Researcher: The target is a GIY-YIG nuclease family protein from Candidatus Lokiarchaeota archaeon.

Target sequence: MRGTYLLSVALEKDAHITIGALGEIFFPPGSYIYVGSAMAQRGALTLEHRVRRHLLSPDEKSIRWHIDYFLANRETSIVSIHLIPSKIRLECLIAEGLLSNCDNSIPKFGCSDCKCESHLFYFNEYPNLETMLR

Starting nanobody, numbered sequentially along the chain: QVQLQESGGGLVQAGGSLRLSCKASGITFIINSMTWYRQAPGKERELVALINRRGSARTVDSVKGRFTISRDNVQNTVYLEMNNLKPEDTAVYYCNAKTRERGRDYWGQGTQVTVSS

Predicted structure:
């Protein structure tokens, strides 16, 4: 299955986390929404496999993407996951909607091959994603 | 044009208090949040406190219990009440407004806070 997914991640305490080439970044406690893409019809880059991999504990996976560094911090926990099946790449469109509504964002997070400002968005309180997913 | 003006900085003895203000003018967009950052000499700018448009506030651990962020929506002003100030709080304090418009943050010019021992 192809499409876009949203990870809702809670962070309980302040954290300084090294995010690959972005370097050390400060993360305040609160709610984070990560926008990910899985545009393959088969294999590890399908929605199902990508989401399943993110649900693995930090000790059960190797670090590959910016989100892996973030989720490896023991103070993070995935609270919910929203799947948006689509044959059309919607990742940047959805990221722009979140950017318009977030309390803050993590610049260039997950944005190596796109013009989006970020794919990781901060909220003081957990947002209503259904309101944002129109 | 949106402009942010900080005020209230100055020189204060350790243990003292200051109240910073950030007045926003020329607002043509919804402001999602307003944030205080600080930058000490030779250090990177760091977040201190954030308040969103619903009034939910957060502060970082290093200032928890000492700093309080608040806002006055009528005057479009955000405050940072700083109590029990310490020398490590010495920095230029910047106000930031994150708007609903894509990719647009607004920054003030900063106000110097100096805490002497």
């Amino acid at each position: 299955m192809r499409g876009t997914y949203l990870l809702s991640v809670a962070l309980e305490k302040d954290a300084h986390i090294t995010i690959g080439a972005l370097g050390e970044i400060f993360f305040p406690p609160g709610s984070y929404i990560y926008v990910g893409s899985a545009m393959a019809q088969r294999g590890a880059l399908t929605l199902e496999h990508r989401v399943r991999r993110h649900l693995l504990s930090p000790d059960e996976k190797s670090i590959r993407w910016h989100i892996d560094y973030f989720l490896a911090n023991r103070e993070t926990s995935i609270v919910s996951i929203h799947l948006i099946p689509s044959k059309i790449r919607l990742e940047c469109l959805i990221a722009e909607g979140l950017l318009s509504n977030c309390d803050n964002s993590i610049p260039k997070f997950g944005c190596s091959d796109c013009k989006c400002e970020s794919h990781l968005f901060y909220f003081n309180e957990y947002p209503n994603l259904e309101t944002m997913l129109r | 044009q949106v402009q942010l003006q900080e005020s209230g900085g100055g020189l204060v003895q350790a243990g003292g208090s200051l109240r910073l203000s950030c007045k926003a003018s020329g607002i043509t967009f919804i402001i999602n949040s307003m944030t205080w950052y600080r930058q000490a000499p030779g250090k990177e700018r760091e977040l201190v406190a954030l308040i969103n448009r619903r009034g939910s506030a957060r502060t970082v651990d290093s200032v928890k219990g000492r700093f309080t962020i608040s806002r006055d929506n009528v005057q479009n002003t955000v405050y940072l009440e700083m109590n029990n100030l310490k020398p490590e709080d010495t920095a230029v304090y910047y106000c930031n407004a994150k708007t609903r418009e894509r990719g647009r943050d607004y920054w003030g010019q900063g106000t110097q806070v100096t805490v002497s021992s």

Modeller: Every structure and outcome here is a computed prediction, and none is a measurement.

Researcher: Trial 1 combines S33N, L50H, N52Y and R58Y. The binder's Ser33, Leu50 and Asn52 all contact target Asp103, with Leu50 also against target Tyr122, while Arg58 rests on target Pro29 and Asn124. What happens?

Modeller: Predicted affinity decreases sharply, and no reliable binding pose emerges. Three bulkier side chains may crowd target Asp103, though their effects cannot be separated. The starting design remains the parent, the design on which the next substitutions are made.

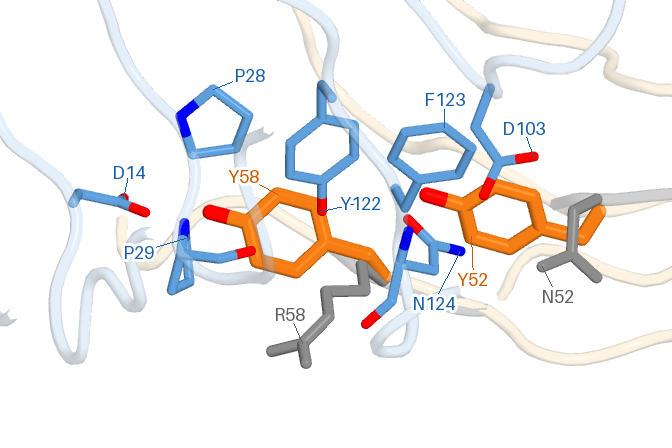
N52Y and R58Y overlaid on the parent's pose, with old side chains gray, new ones orange and target residues, including Pro29, Asp103 and Asn124, blue. Here and below, any dashes link polar atoms that lie close in one sampled model; the discussion ignores those that don't recur across predictions.

Researcher: Trial 2 makes N32T, S33R, R58M and K98S. Besides the binder's Ser33 and Arg58, this replaces Asn32, which hydrogen-bonds to the target backbone at Ser100 and Cys102, and Lys98, which lies against target Asp103 and Asn104.

Modeller: The set is predicted to destabilize the complex greatly. The nanobody's placement becomes uncertain, possibly because both CDR1 substitutions disturb hydrogen bonds to the target backbone.

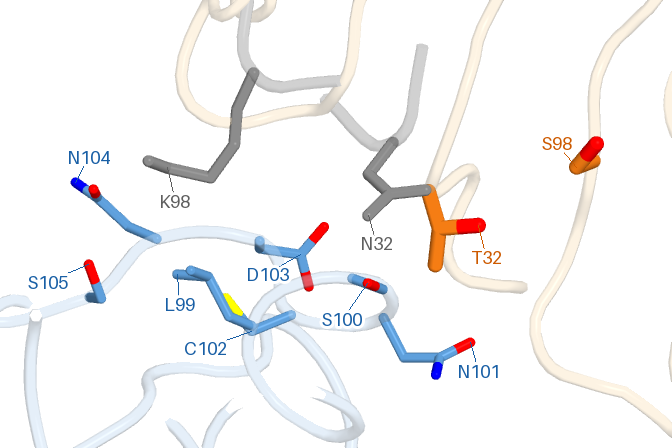
N32T and K98S beside target residues Leu99 through Ser105.

Researcher: Trial 3 is R54D alone, in CDR2. Arg54 only grazes target Asp103 and Glu125. Does it matter?

Modeller: Predicted affinity decreases steeply, leaving no dependable pose. Both target neighbours are acidic, so aspartate probably turns attraction into repulsion. Charges can interact even with little direct contact.

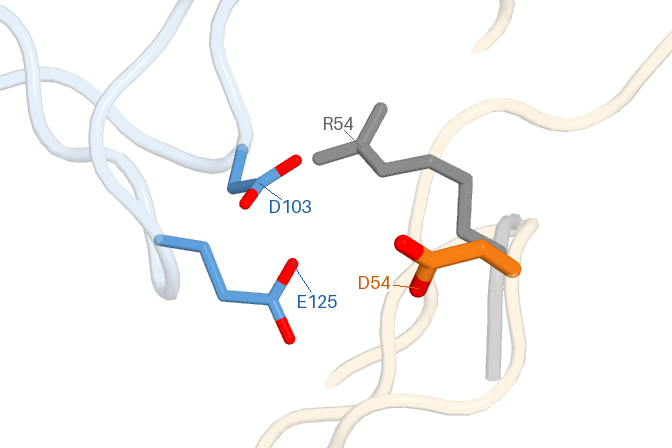
R54D overlaid on the parent's pose near target Asp103 and Glu125.

Researcher: Trial 4 tries S33K, L50I, R54W and G103Y. The first three positions border target Asp103, and Gly103 in CDR3 brushes target Leu99 and Glu117.

Modeller: There is a large decrease in predicted affinity, and the new contacts cannot be trusted. Added bulk near target Asp103 could be responsible, but this cannot tell us how each substitution would fare alone.

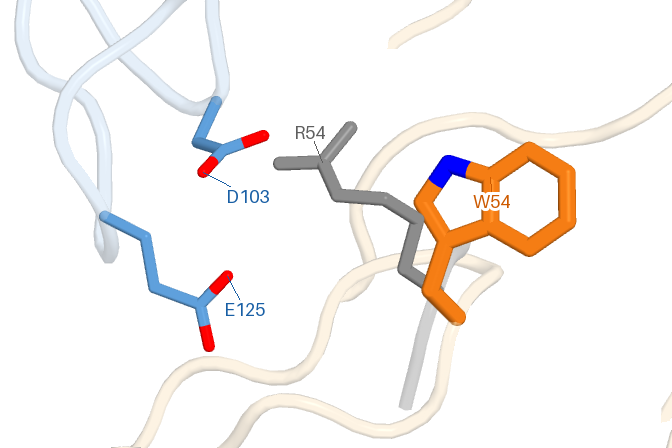
R54W placed on the parent's pose, with target Asp103 and Glu125.

Researcher: Trial 5 brings S33T, K98M, R100Y and G103V. The newly varied position is Arg100 in CDR3, which lightly touches target Ser100 and Asn101.

Modeller: These are predicted to destabilize the complex severely, with no clear docking arrangement. Losing two positive charges from CDR3 may hurt, as may a branched side chain at binder position 33.

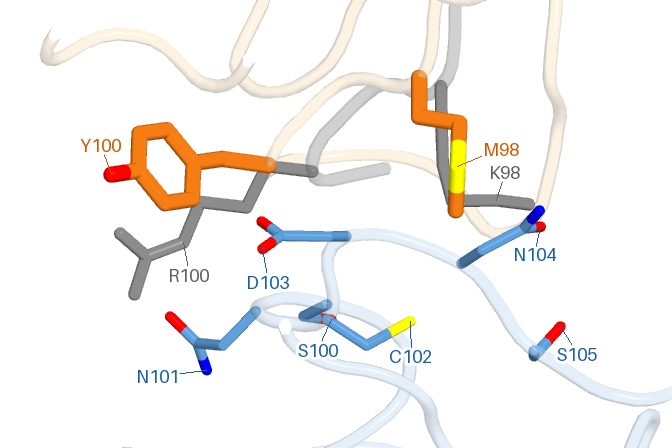
K98M and R100Y on the parent's pose, along target Ser100 through Ser105.

Researcher: Trial 6 changes only that arginine near target Ser100 and Asn101. What does R100F do?

Modeller: Predicted affinity decreases, though less than in the preceding trials. The pose is uncertain, but a plausible reading is that this polar patch suits a flexible, positive hydrogen-bond donor better than an aromatic ring.

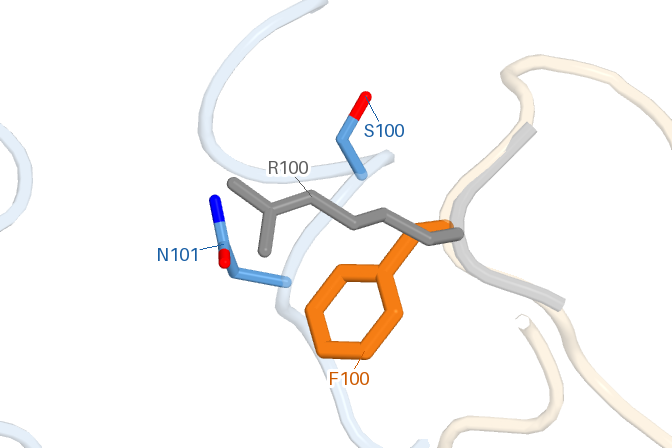
R100F overlaid on the parent's pose beside target Ser100 and Asn101.

Researcher: Trial 7 is S33Q. The binder's serine sits against target Asp103 and hydrogen-bonds to its backbone. How does glutamine compare?

Modeller: It is predicted to destabilize the complex strongly, and no convincing pose remains. Glutamine can also form hydrogen bonds, but is probably too long for this close approach. Every replacement so far at this position is larger than serine.

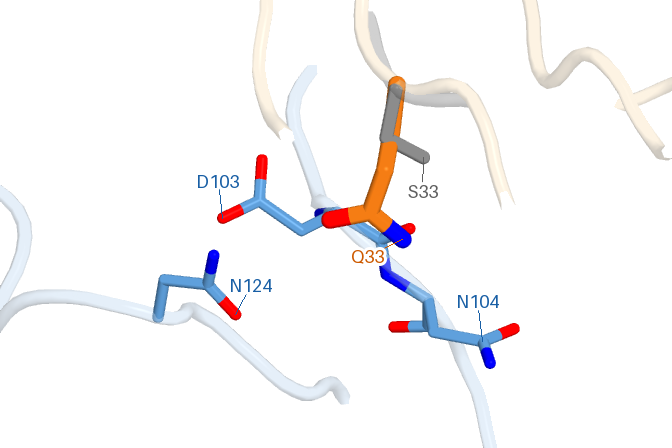
S33Q on the parent's pose, with target Asp103, Asn104 and Asn124.

Researcher: Trial 8 combines L50R, S56L, R58E and R100Y. Alongside three familiar positions, it changes Ser56 in CDR2, which hydrogen-bonds to target Glu125 and, through its own backbone, to target Asn124.

Modeller: Predicted affinity decreases greatly, without a trustworthy structure to show why. Altering three CDR2 contact residues together may remove too much of the hold around target Tyr122 and Asn124.

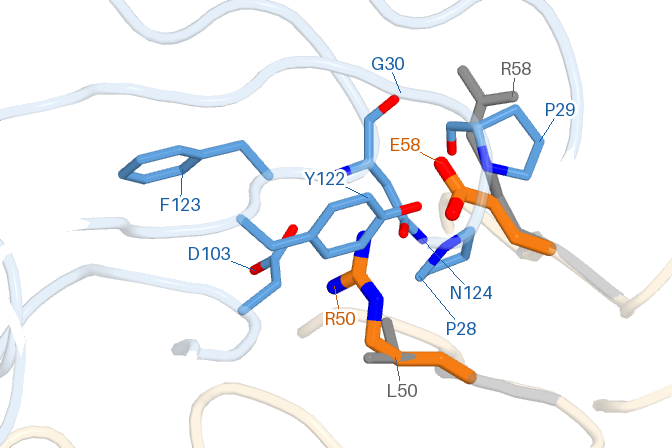
L50R and R58E on the parent's pose, near target Pro29, Asp103, Tyr122 and Asn124.

Researcher: Trial 9 is R58P. This CDR2 arginine lies against target Pro29 and Asn124 and hydrogen-bonds to the latter's backbone.

Modeller: Proline is predicted to destabilize the complex markedly, and the binding mode is unresolved. It lacks arginine's reach and hydrogen-bond donors, and its ring may also distort the binder's backbone.

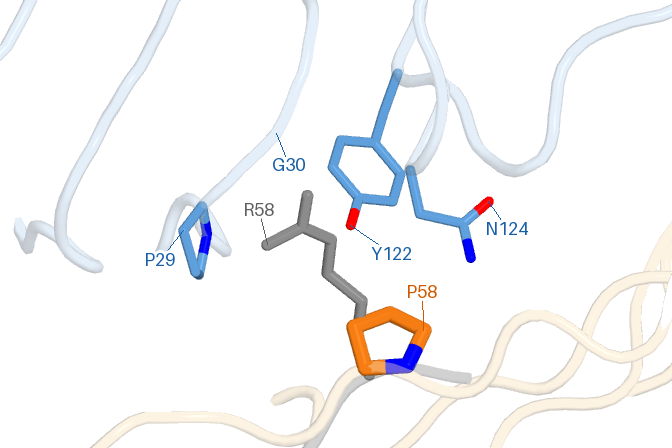
R58P with target Pro29, Gly30, Tyr122 and Asn124.

Researcher: Trial 10 is F29D, in CDR1. Phe29 has no persistent contact with the target. What follows?

Modeller: Predicted affinity increases greatly, and this variant becomes the parent. Asp29 has no persistent target contact either, so contacts do not explain the gain. An effect on the loop's shape is one possibility.

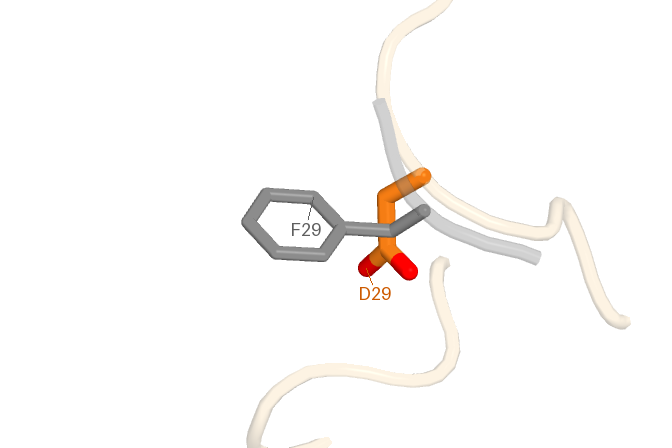
F29D, with no target residue close enough to be drawn.

Researcher: Trial 11 adds N32R, S56E, R58Q and R100D. In this parent, the binder's Asn32 and Arg100 both contact target Ser100, while its Ser56 and Arg58 both engage target Asn124.

Modeller: Predicted affinity decreases sharply, and the nanobody cannot be placed reliably. Several hydrogen bonds are at risk together, and the new Glu56 may repel target Glu125.

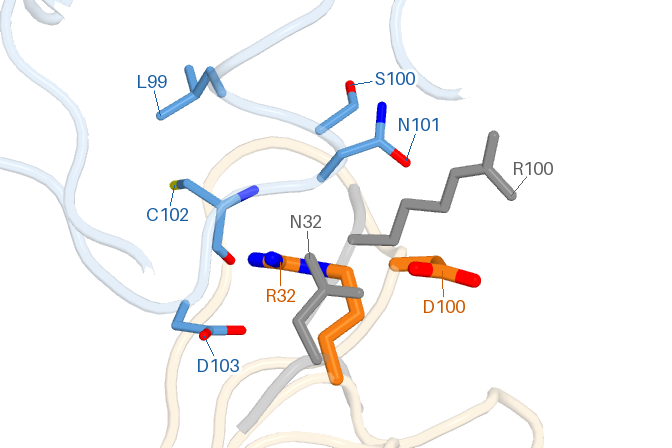
N32R and R100D on the parent's pose, beside target Leu99 through Asp103.

Researcher: Trial 12 takes L50I by itself. Leu50, in CDR2, nestles against target Asp103 and Tyr122.

Modeller: This is predicted to stabilize the complex, so L50I joins F29D in the parent. Ile50 keeps both contacts, and its backbone gains a hydrogen bond to target Asn124. The binder's Ser56 now presses against target Glu125 and its Arg100 bonds to target Asn101, while its Asn52 loses a hydrogen bond to target Glu125. Moving the hydrophobic branch may improve the fit, a benefit apparently masked by the other substitutions in trial 4.

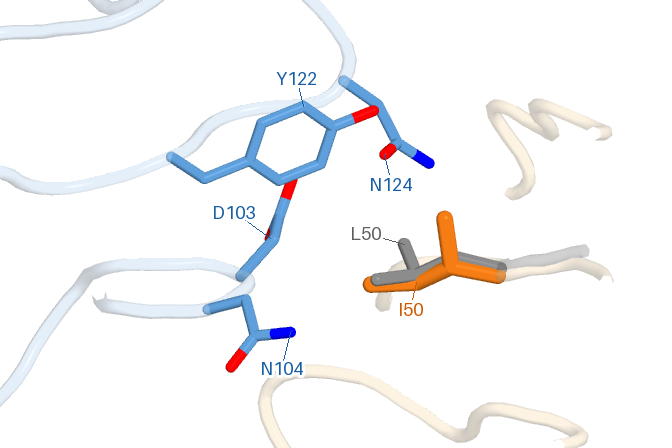
L50I among target Asp103, Asn104, Tyr122 and Asn124.

Researcher: Trial 13 is I50R, replacing that isoleucine against target Asp103 and Tyr122. How does a positive charge fare there?

Modeller: Predicted affinity decreases steeply, with no credible pose. Despite the nearby acid, the site seems to need a compact hydrophobic side chain and may lack room for arginine.

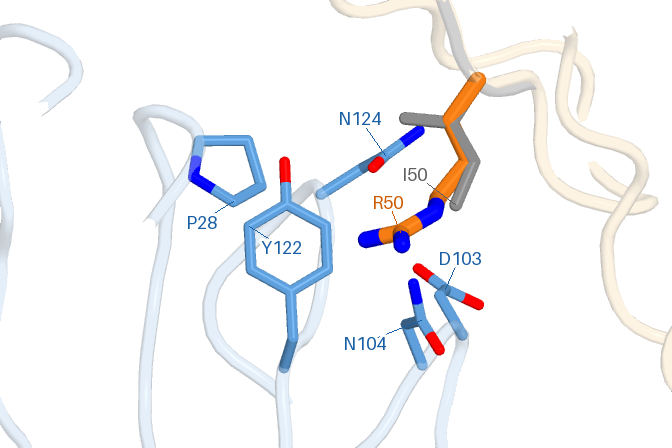
I50R overlaid on the parent's pose near target Pro28, Asp103 and Tyr122.

Researcher: Trial 14 is S56L. The binder's Ser56 touches and hydrogen-bonds to target Glu125, and its backbone bonds to target Asn124.

Modeller: Leucine is predicted to destabilize the complex greatly. It keeps the backbone bond and the packing, but cannot hydrogen-bond to target Glu125. The bonds from binder Asn52 to target Asp103 and from binder Arg100 to target Asn101 also disappear. Although binder Arg54 gains a salt bridge to target Glu125, the serine hydroxyl appears to support a more valuable polar network.

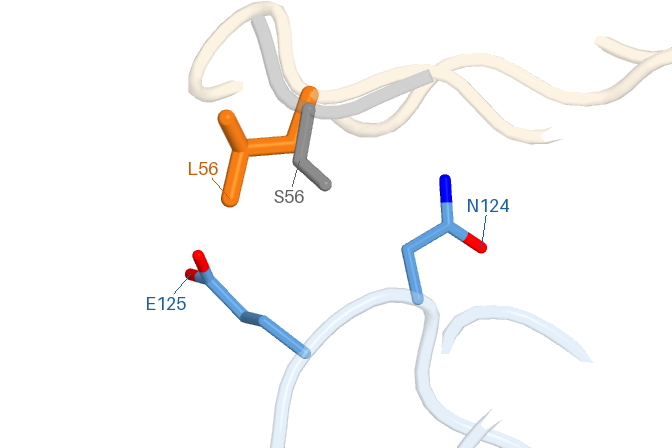
S56L beside target Asn124 and Glu125.

Researcher: Trial 15 is N32H. The binder's Asn32 bonds to the target backbone at Ser100 and Cys102 and, in this parent, leans on target Asn101.

Modeller: A large decrease in predicted affinity follows, and the pose is indeterminate. Histidine's ring probably cannot reproduce the hydrogen-bond geometry of the small amide.

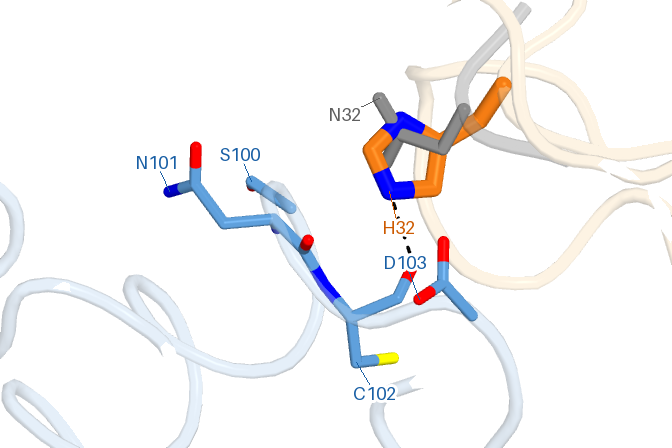
N32H with target Ser100 through Asp103.

Researcher: Trial 16 makes the same exchange in CDR2, N52H. Asn52 touches target Asp103 and hydrogen-bonds to it. What is predicted?

Modeller: It too is predicted to destabilize the complex strongly. No reliable contacts can be assigned, but the larger ring may crowd target Asp103 or misalign the hydrogen bond, as tyrosine might in trial 1.

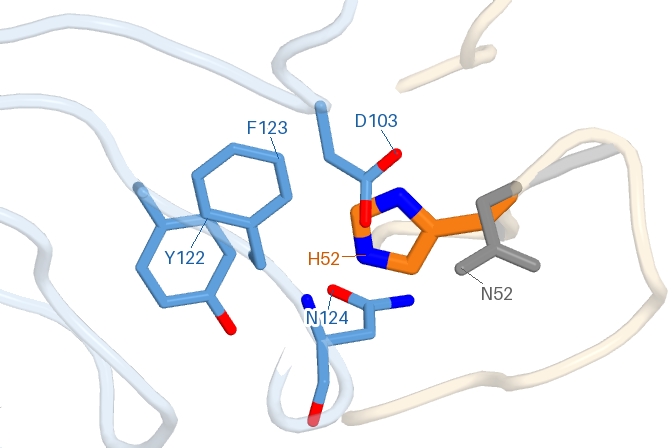
N52H on the parent's pose, with target Asp103 and Tyr122 through Asn124.

Researcher: Trial 17 combines A57V, K98R, R100K and E101S. Ala57 in CDR2 skims target Asn124. In CDR3, Lys98 rests on target Asn104, Arg100 touches target Ser100 and bonds to target Asn101, and Glu101 has no lasting contact.

Modeller: Predicted affinity increases, and all four enter the parent. Arg98 keeps its packing and adds hydrogen bonds to target Asn104 and Ser105. Lys100 retains the arginine's contacts and adds a bond to the backbone of target Ser100. Framework Glu46 now meets target Phe26, while the binder's Val57 and Ser101 gain no contacts. The extra CDR3 hydrogen bonds are a plausible cause, though no substitution is isolated.

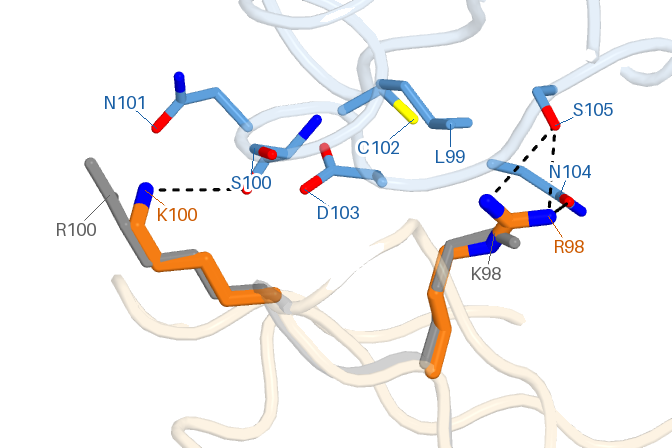
K98R and R100K along target Leu99 through Ser105.

Researcher: Trial 18 makes S33Y, S56D, R58E and R102G. The binder's Ser33, Ser56 and Arg58 hydrogen-bond to target Asp103, Glu125 and Asn124 respectively, and its Arg102 has only glancing contact with target Leu99 and Ser100.

Modeller: Predicted affinity decreases greatly, with no dependable pose, so the parent stays. Tyrosine may be too large for binder position 33, and the two new acids may repel target Glu125.

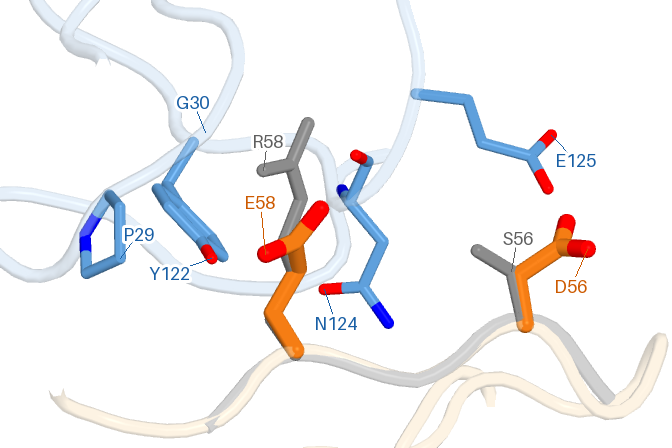
R58E and S56D on the parent's pose, near target Pro29, Asn124 and Glu125.

Researcher: Which design is best overall?

Modeller: The one from trial 17, carrying F29D, L50I, A57V, K98R, R100K and E101S. Its predicted affinity is far above that of the start, and its interface is modelled with confidence.

Final sequence: QVQLQESGGGLVQAGGSLRLSCKASGITDIINSMTWYRQAPGKERELVAIINRRGSVRTVDSVKGRFTISRDNVQNTVYLEMNNLKPEDTAVYYCNARTKSRGRDYWGQGTQVTVSS

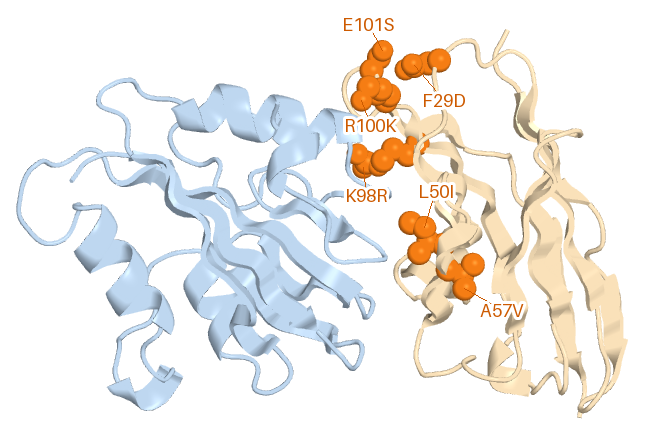
The whole final complex, with the target pale blue, the binder pale orange and side chains that differ from the start as orange spheres.

Researcher: What does this target want from a binder?

Modeller: The predictions favor a closely fitted, largely polar interface along target Ser100 to Ser105 and Tyr122 to Glu125. Small hydrogen-bonding side chains suit binder positions 32, 33, 52 and 56: asparagine at 32 and 52, serine at 33 and 56. Binder position 50 favors a compact hydrophobic residue against target Asp103 and Tyr122, with isoleucine ahead of leucine.

Around these, the predictions favor long, positive binder side chains: Arg54 pairing with target Glu125, Arg58 reaching target Pro29 and Asn124, Arg98 bonding to target Asn104 and Ser105, and Lys100 to target Ser100 and Asn101. The last two are supported only as part of a combination. The binder's Asp29 is strongly favored without a steady contact. Its framework residues Tyr37, Glu46, Leu47, Val60 and Asp61 also meet the target, but their preferences are untested.

The predictions argue against enlarging the small polar residues, placing acids next to target Asp103 or Glu125, and giving the binder arginine at position 50, proline at 58 or an aromatic ring at 100.